# Editing a nanobody against a VRR-NUC domain-containing protein

The surface this nanobody covers is a largely helical patch near the N terminus of a bacterial VRR-NUC domain-containing protein, with an adjoining strand and loop. All structures and effects on binding here are computed, and none is measured.

Target: MRERDIQALIKQYLQLKGWFVVKIHQSLGSYRGIADLYALKDGEHVWIEVKTPKGRTSKYQERFKEEIESHGGRYIVARGIEDLQKAGL

Starting nanobody: QVQLVESGGGLVQAGGSLRLSCGASGTTDGIDSYGWYRQASGKQRELVASITRGDIPLYADSVKGRFTISRDNAKNTVYLQMNSLKPEDTAVYYCKAEEDDEYGDYDYWGQGTQVTVSS

This is the structural model for those sequences.
Amino acid sequence: MRERDIQALIKQYLQLKGWFVVKIHQSLGSYRGIADLYALKDGEHVWIEVKTPKGRTSKYQERFKEEIESHGGRYIVARGIEDLQKAGL
Amino acid sequence: QVQLVESGGGLVQAGGSLRLSCGASGTTDGIDSYGWYRQASGKQRELVASITRGDIPLYADSVKGRFTISRDNAKNTVYLQMNSLKPEDTAVYYCKAEEDDEYGDYDYWGQGTQVTVSS
């Protein structure tokens, strides 16, 4: 399953659970390492990095994760719906 | 650009069945997923069922076991088979296509088709 397909599945799952989900499109000027998805529900914010089963987190993605978590944010690396379920989503 | 046209709505008695169709035309290569949403009078639009490019379906709990989403790539058509219909399924049903590329994402919506389930 390609990363794009996994991302679409995760977005649809979160939408079914009542989350407002925005895909983050990287371009010139984007924060380097920014997550793939941002989700909001009832004031709760979640950043989601989507990976294939073999995919690795880059140095820039790890830095973004650290910035989010150090500011009290929630960051999840998801390889499928199961990872979201384990995180209580 | 993608254009979506829904059909198959109508009046049906409780316990009955309907099959909705969503025909997609235009440049459909980039569509990552299709979804069926519904909006009852005075309520917010809600996602009912979705299907990814990989043909993986997801369903709202309220319709699991009764509704089936499917698609026919040769016809560029997405279907919603609705069985065991209940009065609470009464709504306008909308087809949505989500397209995604490096520089943006695009949501395409149909105009909707009315489904009315009488008791």
């Amino acid at each position: 399953m390609r990363e794009r397909d996994i991302q679409a599945l995760i977005k649809q799952y979160l939408q079914l659970k009542g989350w407002f989900v925005v895909k983050i499109h990287q371009s010139l000027g984007s924060y380097r390492g920014i997550a793939d998805l941002y989700a909001l529900k009832d004031g709760e914010h979640v950043w989601i990095e989507v990976k294939t089963p073999k995919g690795r987190t880059s140095k820039y993605q790890e830095r973004f994760k650290e910035e989010i978590e150090s500011h009290g944010g929630r960051y999840i690396v998801a390889r499928g719906i199961e990872d979201l379920q384990k995180a209580g989503l | 650009q993608v254009q979506l046209v829904e059909s198959g709505g109508g009046l049906v008695q409780a316990g009955g069945s309907l099959r909705l169709s969503c025909g997609a035309s235009g440049t459909t290569d980039g569509i990552d997923s299709y979804g069926w949403y519904r909006q009852a009078s005075g309520k917010q639009r809600e996602l009912v069922a979705s299907i990814t490019r990989g043909d993986i379906p997801l369903y709202a709990d309220s319709v699991k076991g009764r509704f089936t989403i499917s698609r026919d790539n040769a016809k560029n058509t997405v279907y919603l088979q609705m069985n065991s219909l209940k009065p609470e399924d009464t709504a306008v049903y909308y087809c949505k296509a989500e397209e995604d590329d490096e520089y943006g994402d695009y949501d395409y919506w149909g105009q909707g088709t009315q489904v009315t389930v009488s008791s």

Numbering runs sequentially along each chain and follows no antibody scheme. Every edit is in the binder, and each variant is built from and compared with the incumbent, the best design so far.

## 1. Positions 50, 98 and 102

What happens with methionine in place of Ser50, proline in place of Glu98 and aspartate in place of Glu102? Ser50, in CDR2, hydrogen-bonds to target Gln12. In CDR3, Glu98 forms a salt bridge with target Lys11, and Glu102 grazes target His25.

Predicted affinity is far lower, and the starting design stays. The variant has no reliable placement, so its contacts cannot be read. Losing polar partners for Gln12 and Lys11 is a plausible cause, but no edit is isolated.

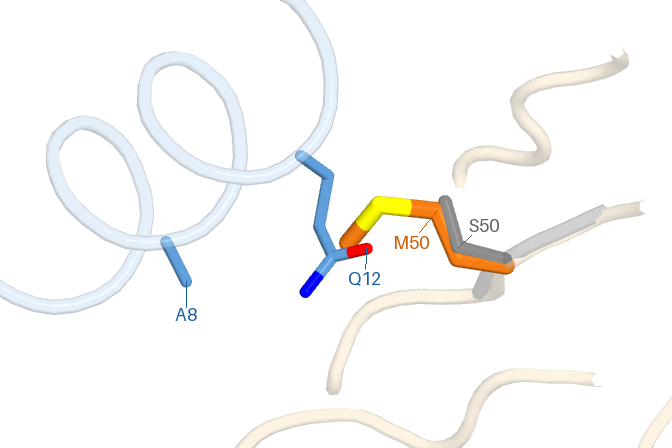
Methionine in place of Ser50, overlaid on the starting pose near target Ala8 and Gln12, with the old side chain gray, the new one orange and target residues blue. Dashes in these pictures mark polar contacts in a single prediction; the text goes by what most predictions agree on, which may be fewer bonds.

## 2. Positions 52 and 105

How does the design fare with isoleucine in place of Thr52 and glutamate in place of Asp105? Thr52, in CDR2, rests against target Ala8 and Leu9. Asp105, in CDR3, only skims target Lys11, Lys23 and His25.

Predicted affinity is much higher, and this variant becomes the incumbent. Ile52 keeps the old contacts and adds target Gln12, while Glu105 forms a salt bridge with Lys11. Binder Arg53 also pairs with target Asp5. A nonpolar side chain probably suits Ala8 and Leu9, and a longer acid reaches farther, though the gain belongs to the pair.

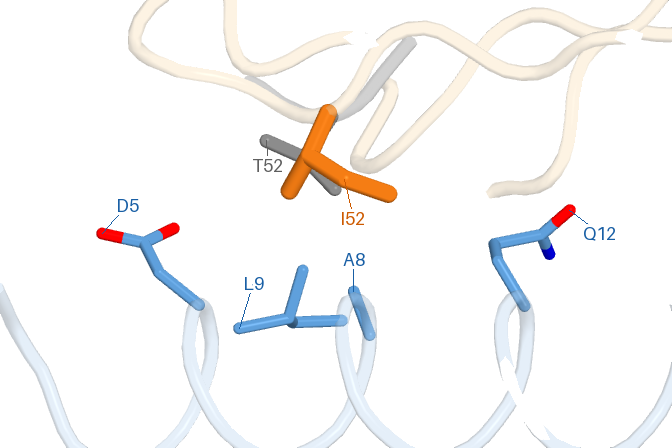
Isoleucine in place of Thr52, with target Asp5, Ala8, Leu9 and Gln12.

## 3. Position 32

What does threonine in place of Asp32 do? This CDR1 aspartate forms a salt bridge with target Arg4 but also lies near the like charge of target Asp5.

Predicted affinity falls sharply, so the edit is dropped. Thr32 makes no lasting contact, and binder Gly30 loses its backbone hydrogen bond to Arg4. The attraction to Arg4 apparently outweighs any repulsion from Asp5.

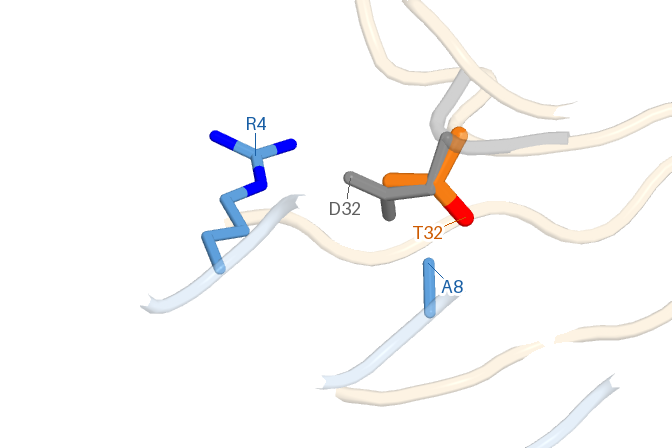
Threonine in place of Asp32, with target Arg4 and Ala8.

## 4. Positions 28, 98 and 101

What follows from isoleucine in place of Thr28, aspartate in place of Glu98 and threonine in place of Asp101? Thr28, in CDR1, has no regular target partner. Glu98 pairs with target Lys11 and hydrogen-bonds to target Gln12, while Asp101, in CDR3, brushes target His25.

The incumbent holds, as predicted affinity is lower. Ile28 and Thr101 engage the target no more than their predecessors, while Asp98 loses the salt bridge and only grazes Gln12. The shorter acid's reach is the likeliest problem, although this variant cannot establish that.

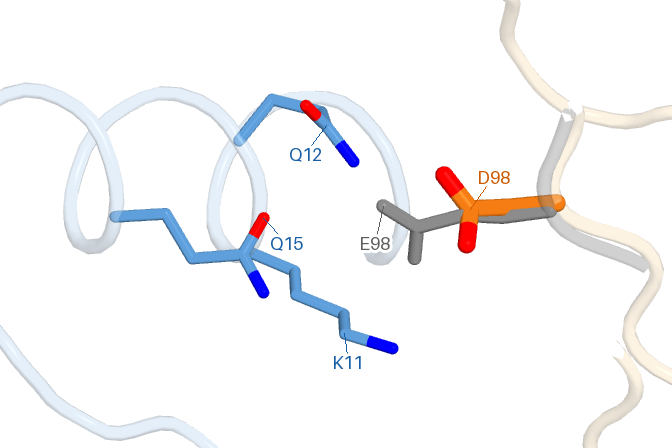
Aspartate in place of Glu98, with target Lys11, Gln12 and Gln15.

## 5. Position 54

How does valine in place of Gly54 compare? This CDR2 glycine makes no consistent contact with the target.

Predicted affinity is higher, and Val54 is carried forward. It settles against target Met1, and binder Glu98 gains a hydrogen bond to target Gln15, although binder Ile52 loses touch with target Gln12. The valine probably helps by covering surface that glycine, with no side chain, leaves bare.

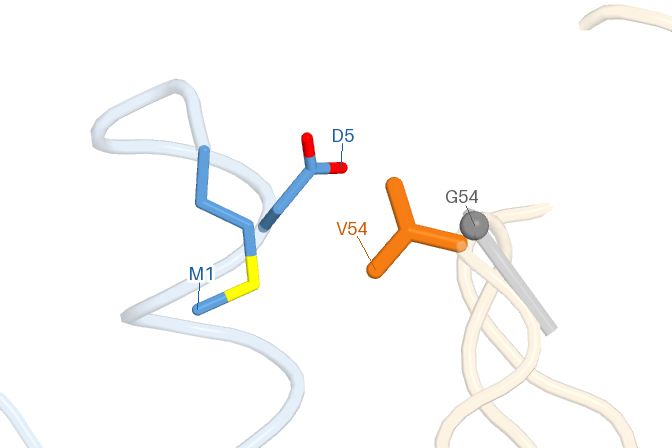
Valine in place of Gly54, with target Met1 and Asp5.

## 6. Positions 30, 33 and 101

What comes of tryptophan in place of Gly30, alanine in place of Ser33 and threonine in place of Asp101? In CDR1, Gly30 makes a backbone hydrogen bond to target Arg4, and Ser33 hydrogen-bonds to target Gln12. Asp101 makes a backbone hydrogen bond to target His25.

This variant has higher predicted affinity, and all three edits enter the incumbent. Trp30 scarcely meets Arg4, Ala33 lies against Gln12 without a hydrogen bond, and Thr101 keeps the bond to His25. Binder Leu58 regains a contact with target Ile81. These contacts do not clearly explain the gain, and no single edit can claim it.

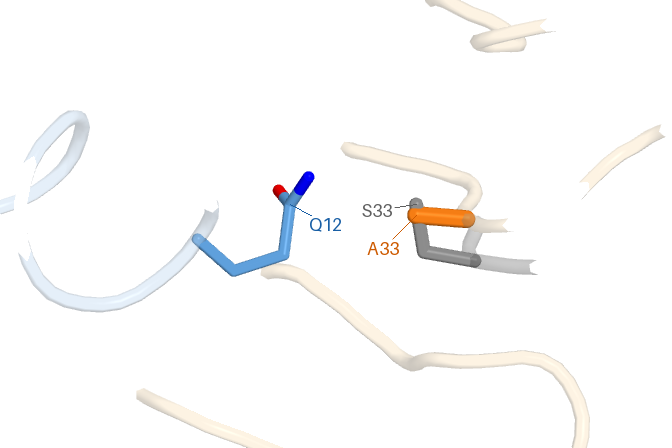
Alanine in place of Ser33, with target Gln12.

## 7. Position 105

What changes with aspartate in place of Glu105? The glutamate pairs with target Lys11, lies along target Lys23 and hydrogen-bonds to its backbone.

Predicted affinity is about the same, and Glu105 stays. Asp105 gives up Lys11 but touches Lys23 and hydrogen-bonds to target His25, which binder Asp100 no longer does. Either acid seems to find partners here. This hints that Ile52 mattered more in variant 2, though the background has since changed.

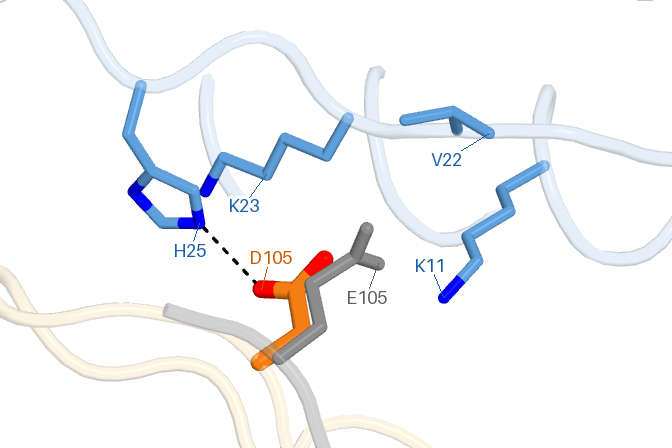
Aspartate in place of Glu105, with target Lys11, Val22, Lys23 and His25.

## 8. Positions 33, 50 and 54

What is the effect of threonine in place of Ala33, valine in place of Ser50 and glycine in place of Val54? Ala33 and Ser50 both touch target Gln12, the serine with a hydrogen bond. In the incumbent, Val54 now rests against target Asp5.

Predicted affinity is much lower, and none of the edits is kept. Thr33 and Val50 touch Gln12 without hydrogen-bonding to it, Gly54 loses contact, and binder Leu58 leaves target Tyr13 and Ile81. Undoing variant 5 probably costs something, and branched side chains may crowd Gln12.

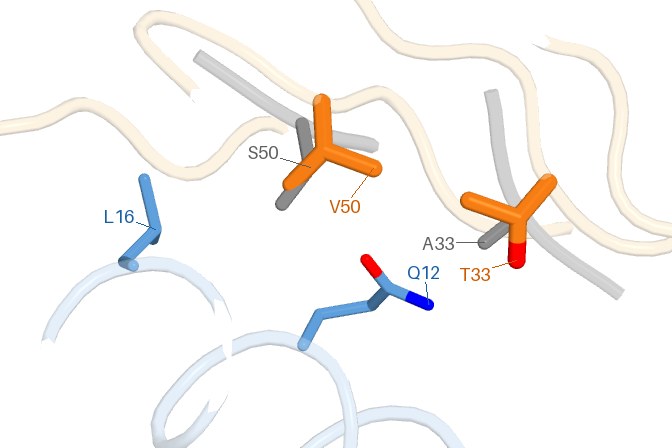
Valine in place of Ser50 and threonine in place of Ala33, with target Gln12 and Leu16.

## 9. Positions 33 and 59

Where do tyrosine in place of Ala33 and leucine in place of Tyr59 lead? Ala33 sits against target Gln12, and Tyr59, in CDR2, has only a glancing contact with target Leu16.

They give lower predicted affinity and are discarded. Tyr33 hydrogen-bonds to Gln12, but binder Glu98 loses its bonds to Gln12 and target Gln15. Leu59 remains peripheral. The large ring may disrupt Glu98's partnerships, though the leucine could share the blame.

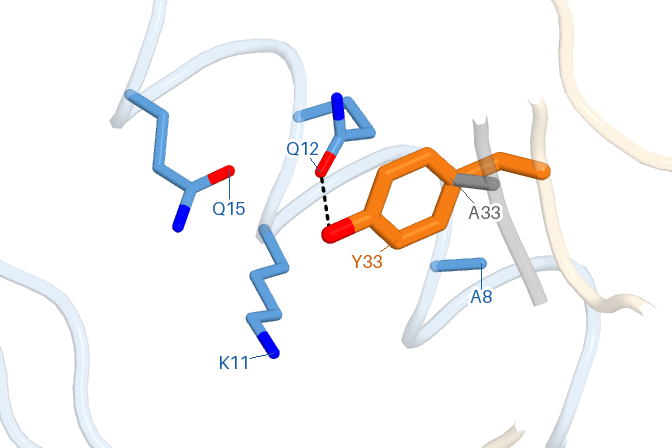
Tyrosine in place of Ala33, with target Ala8, Lys11, Gln12 and Gln15.

## 10. Position 101

What about serine in place of Thr101? The threonine is linked to target His25 by a backbone hydrogen bond.

Predicted affinity is essentially unchanged, and Thr101 remains. Ser101 only brushes His25, which suggests that neither that bond nor threonine's methyl group contributes much.

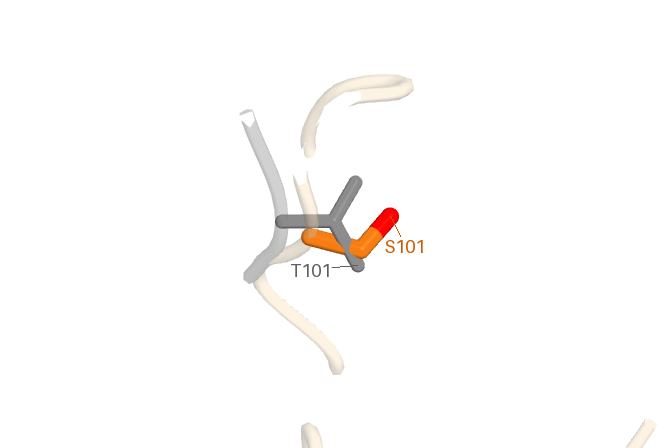
Serine in place of Thr101, with no target residue close enough to be drawn.

## 11. Position 59

How does arginine in place of Tyr59 fare? The tyrosine just grazes target Leu16.

The incumbent stays, with predicted affinity roughly level. Arg59 is equally marginal, while binder Asp61 gains a salt bridge with target Lys17 and binder Leu58 and Thr101 each lose a contact. Position 59 seems tolerant, which points tentatively to Tyr33 as the trouble in variant 9.

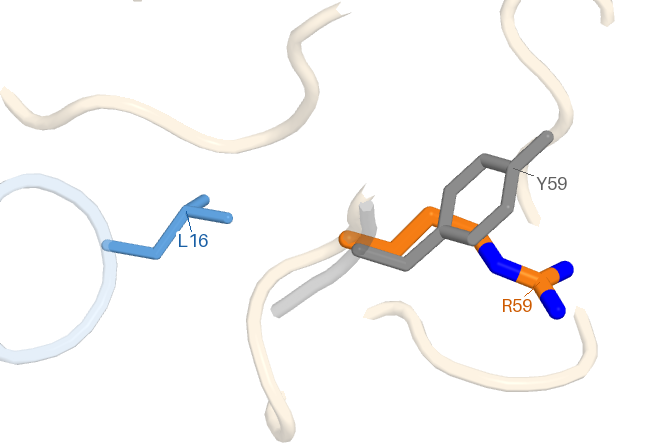
Arginine in place of Tyr59, with target Leu16.

## 12. Position 50

What results from leucine in place of Ser50? The serine nestles against target Gln12 and hydrogen-bonds to it.

Predicted affinity is far lower, so Ser50 stays. Leu50 touches Gln12 but has no side-chain group to bond with it, and binder Leu58 loses target Ile81. The variants with methionine or valine here also fared badly. The position appears to need serine's small size, its hydroxyl or both.

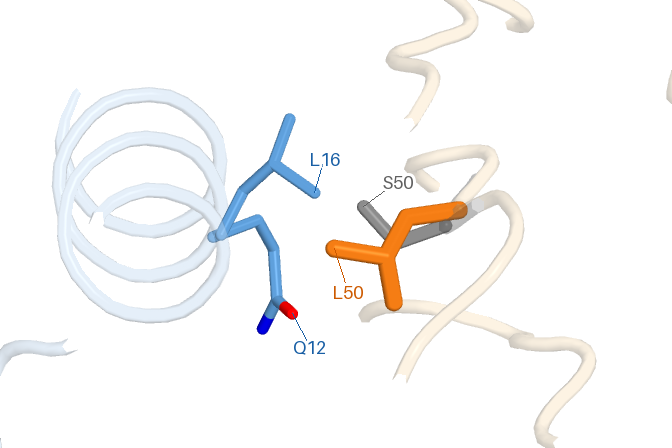
Leucine in place of Ser50, with target Gln12 and Leu16.

## 13. Position 54

What does isoleucine in place of Val54 bring? The valine leans against target Asp5.

Predicted affinity hardly moves, and Val54 is retained. Ile54 reaches target Met1 as well as Asp5. Valine apparently already supplies the useful coverage at this edge.

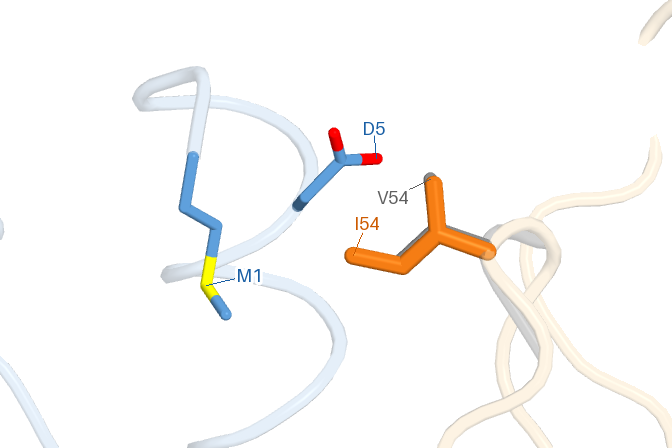
Isoleucine in place of Val54, with target Met1 and Asp5.

## 14. Positions 33, 53 and 105

What happens with proline in place of Ala33, leucine in place of Arg53 and arginine in place of Glu105? Ala33 touches target Gln12, and Arg53, in CDR2, lies near the like charge of target Arg4. Glu105 engages target Lys11 and Lys23.

A large drop in predicted affinity leaves the incumbent in place. The model cannot position this variant with confidence. Arginine near those lysines may be repelled, and proline may distort CDR1, but the edits cannot be separated.

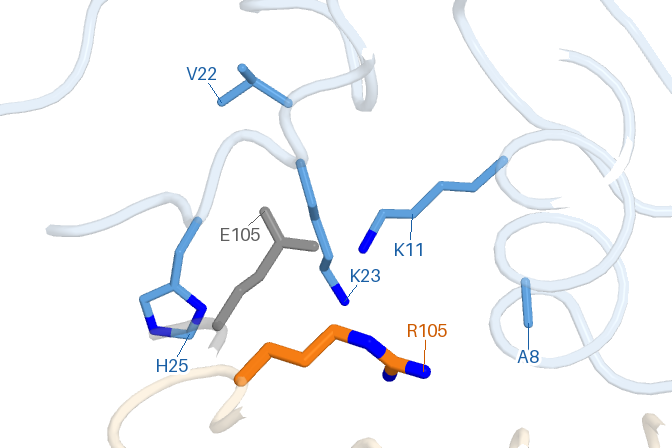
Arginine in place of Glu105, with target Ala8, Lys11, Val22, Lys23 and His25.

## 15. Positions 30 and 53

How do glycine in place of Trp30 and serine in place of Arg53 compare? Trp30 skims target Arg4, and Arg53 holds a positive charge near that same residue.

Predicted affinity is much the same, and neither edit is adopted. Gly30 recovers its backbone hydrogen bond to Arg4, and Ser53 lightly touches target Asp5. Neither large side chain looks essential, although opposing effects could be cancelling.

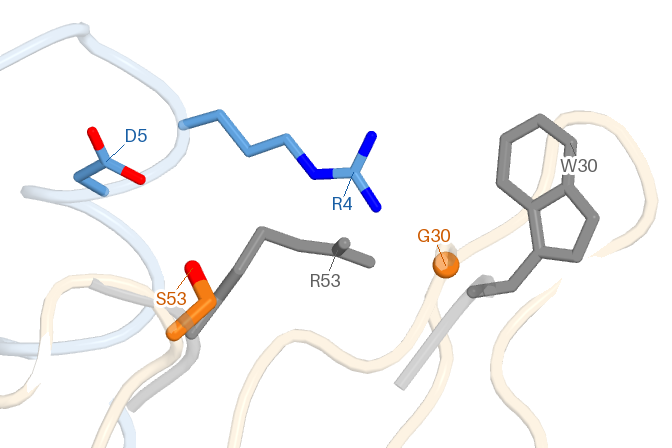
Serine in place of Arg53 and glycine in place of Trp30, with target Arg4 and Asp5.

## 16. Positions 58, 98 and 105

What follows from tyrosine in place of Leu58, tryptophan in place of Glu98 and aspartate in place of Glu105? Leu58, in CDR2, fits against target Leu9, Gln12, Tyr13, Leu16 and Ile81. Glu98 bonds to target Lys11, Gln12 and Gln15, and Glu105 to target Lys11 and Lys23.

The variant is set aside with much lower predicted affinity. Tyr58 keeps only Leu9 and Leu16. Trp98 lies against both glutamines and bonds to Gln15 but loses the salt bridge, while Asp105 still pairs with Lys11. Since Asp105 alone was neutral, one or both aromatic residues are probably responsible.

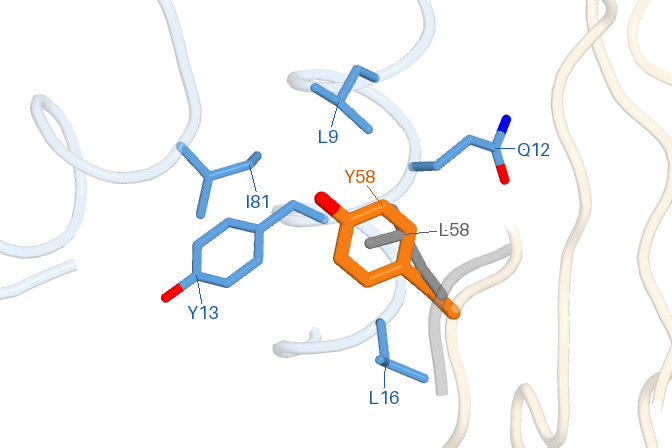
Tyrosine in place of Leu58, with target Leu9, Gln12, Tyr13, Leu16 and Ile81.

## 17. Position 98

What does asparagine in place of Glu98 do? The glutamate forms a salt bridge with target Lys11 and hydrogen bonds with target Gln12 and Gln15.

Predicted affinity is lower, and Glu98 stays. Shorter and uncharged, Asn98 makes only faint contact with Lys11. Taken with the aspartate in variant 4, this suggests that both length and charge matter.

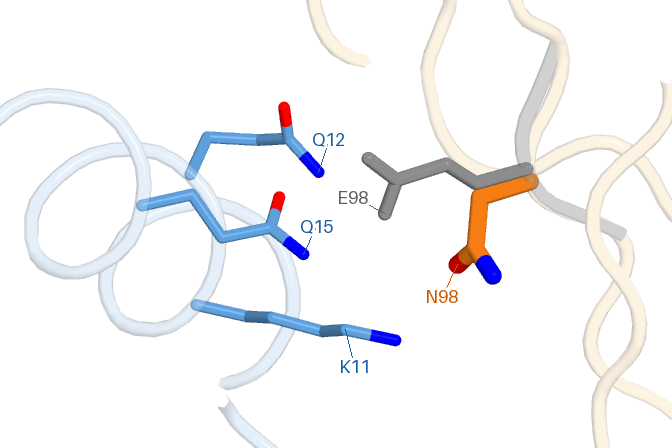
Asparagine in place of Glu98, with target Lys11, Gln12 and Gln15.

## What this target wants from a binder

The best design is variant 6, which carries Trp30, Ala33, Ile52, Val54, Thr101 and Glu105. Its predicted affinity is far higher than that of the start, and its interface is modelled with confidence.

Final nanobody: QVQLVESGGGLVQAGGSLRLSCGASGTTDWIDAYGWYRQASGKQRELVASIIRVDIPLYADSVKGRFTISRDNAKNTVYLQMNSLKPEDTAVYYCKAEEDTEYGEYDYWGQGTQVTVSS

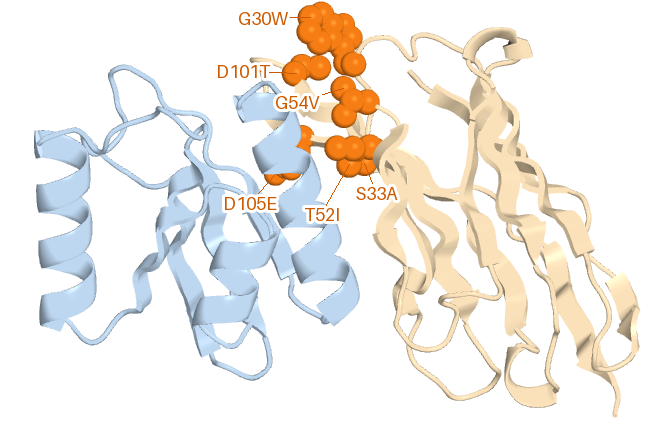
The whole final complex, with the target pale blue, the binder pale orange and side chains that differ from the start shown as orange spheres.

The predictions favor acids facing the target's basic residues: Asp32 for Arg4, Glu98 for Lys11, and either acid at binder position 105 near Lys11 and Lys23. Binder Asp100 also pairs with target Lys23, though no variant tests it.

They also favor aliphatic side chains along the helical face. Ile52 covers target Ala8 and Leu9, valine or isoleucine at 54 covers the edge by target Met1 and Asp5, and Leu58 fills the mostly hydrophobic patch formed by target Leu9, Tyr13, Leu16 and Ile81. Beside target Gln12, small residues are preferred, with serine at binder position 50 and, less certainly, alanine at 33. Binder positions 30, 53, 59 and 101 appear more forgiving.

The clearest things to avoid are removing the acid at 32, replacing Glu98 with a shorter, uncharged residue, and putting a larger nonpolar side chain at 50. Bulk at 33 or 58, proline at 33 or 98, and a positive charge at 105 also look unfavorable, but that evidence comes only from combined edits.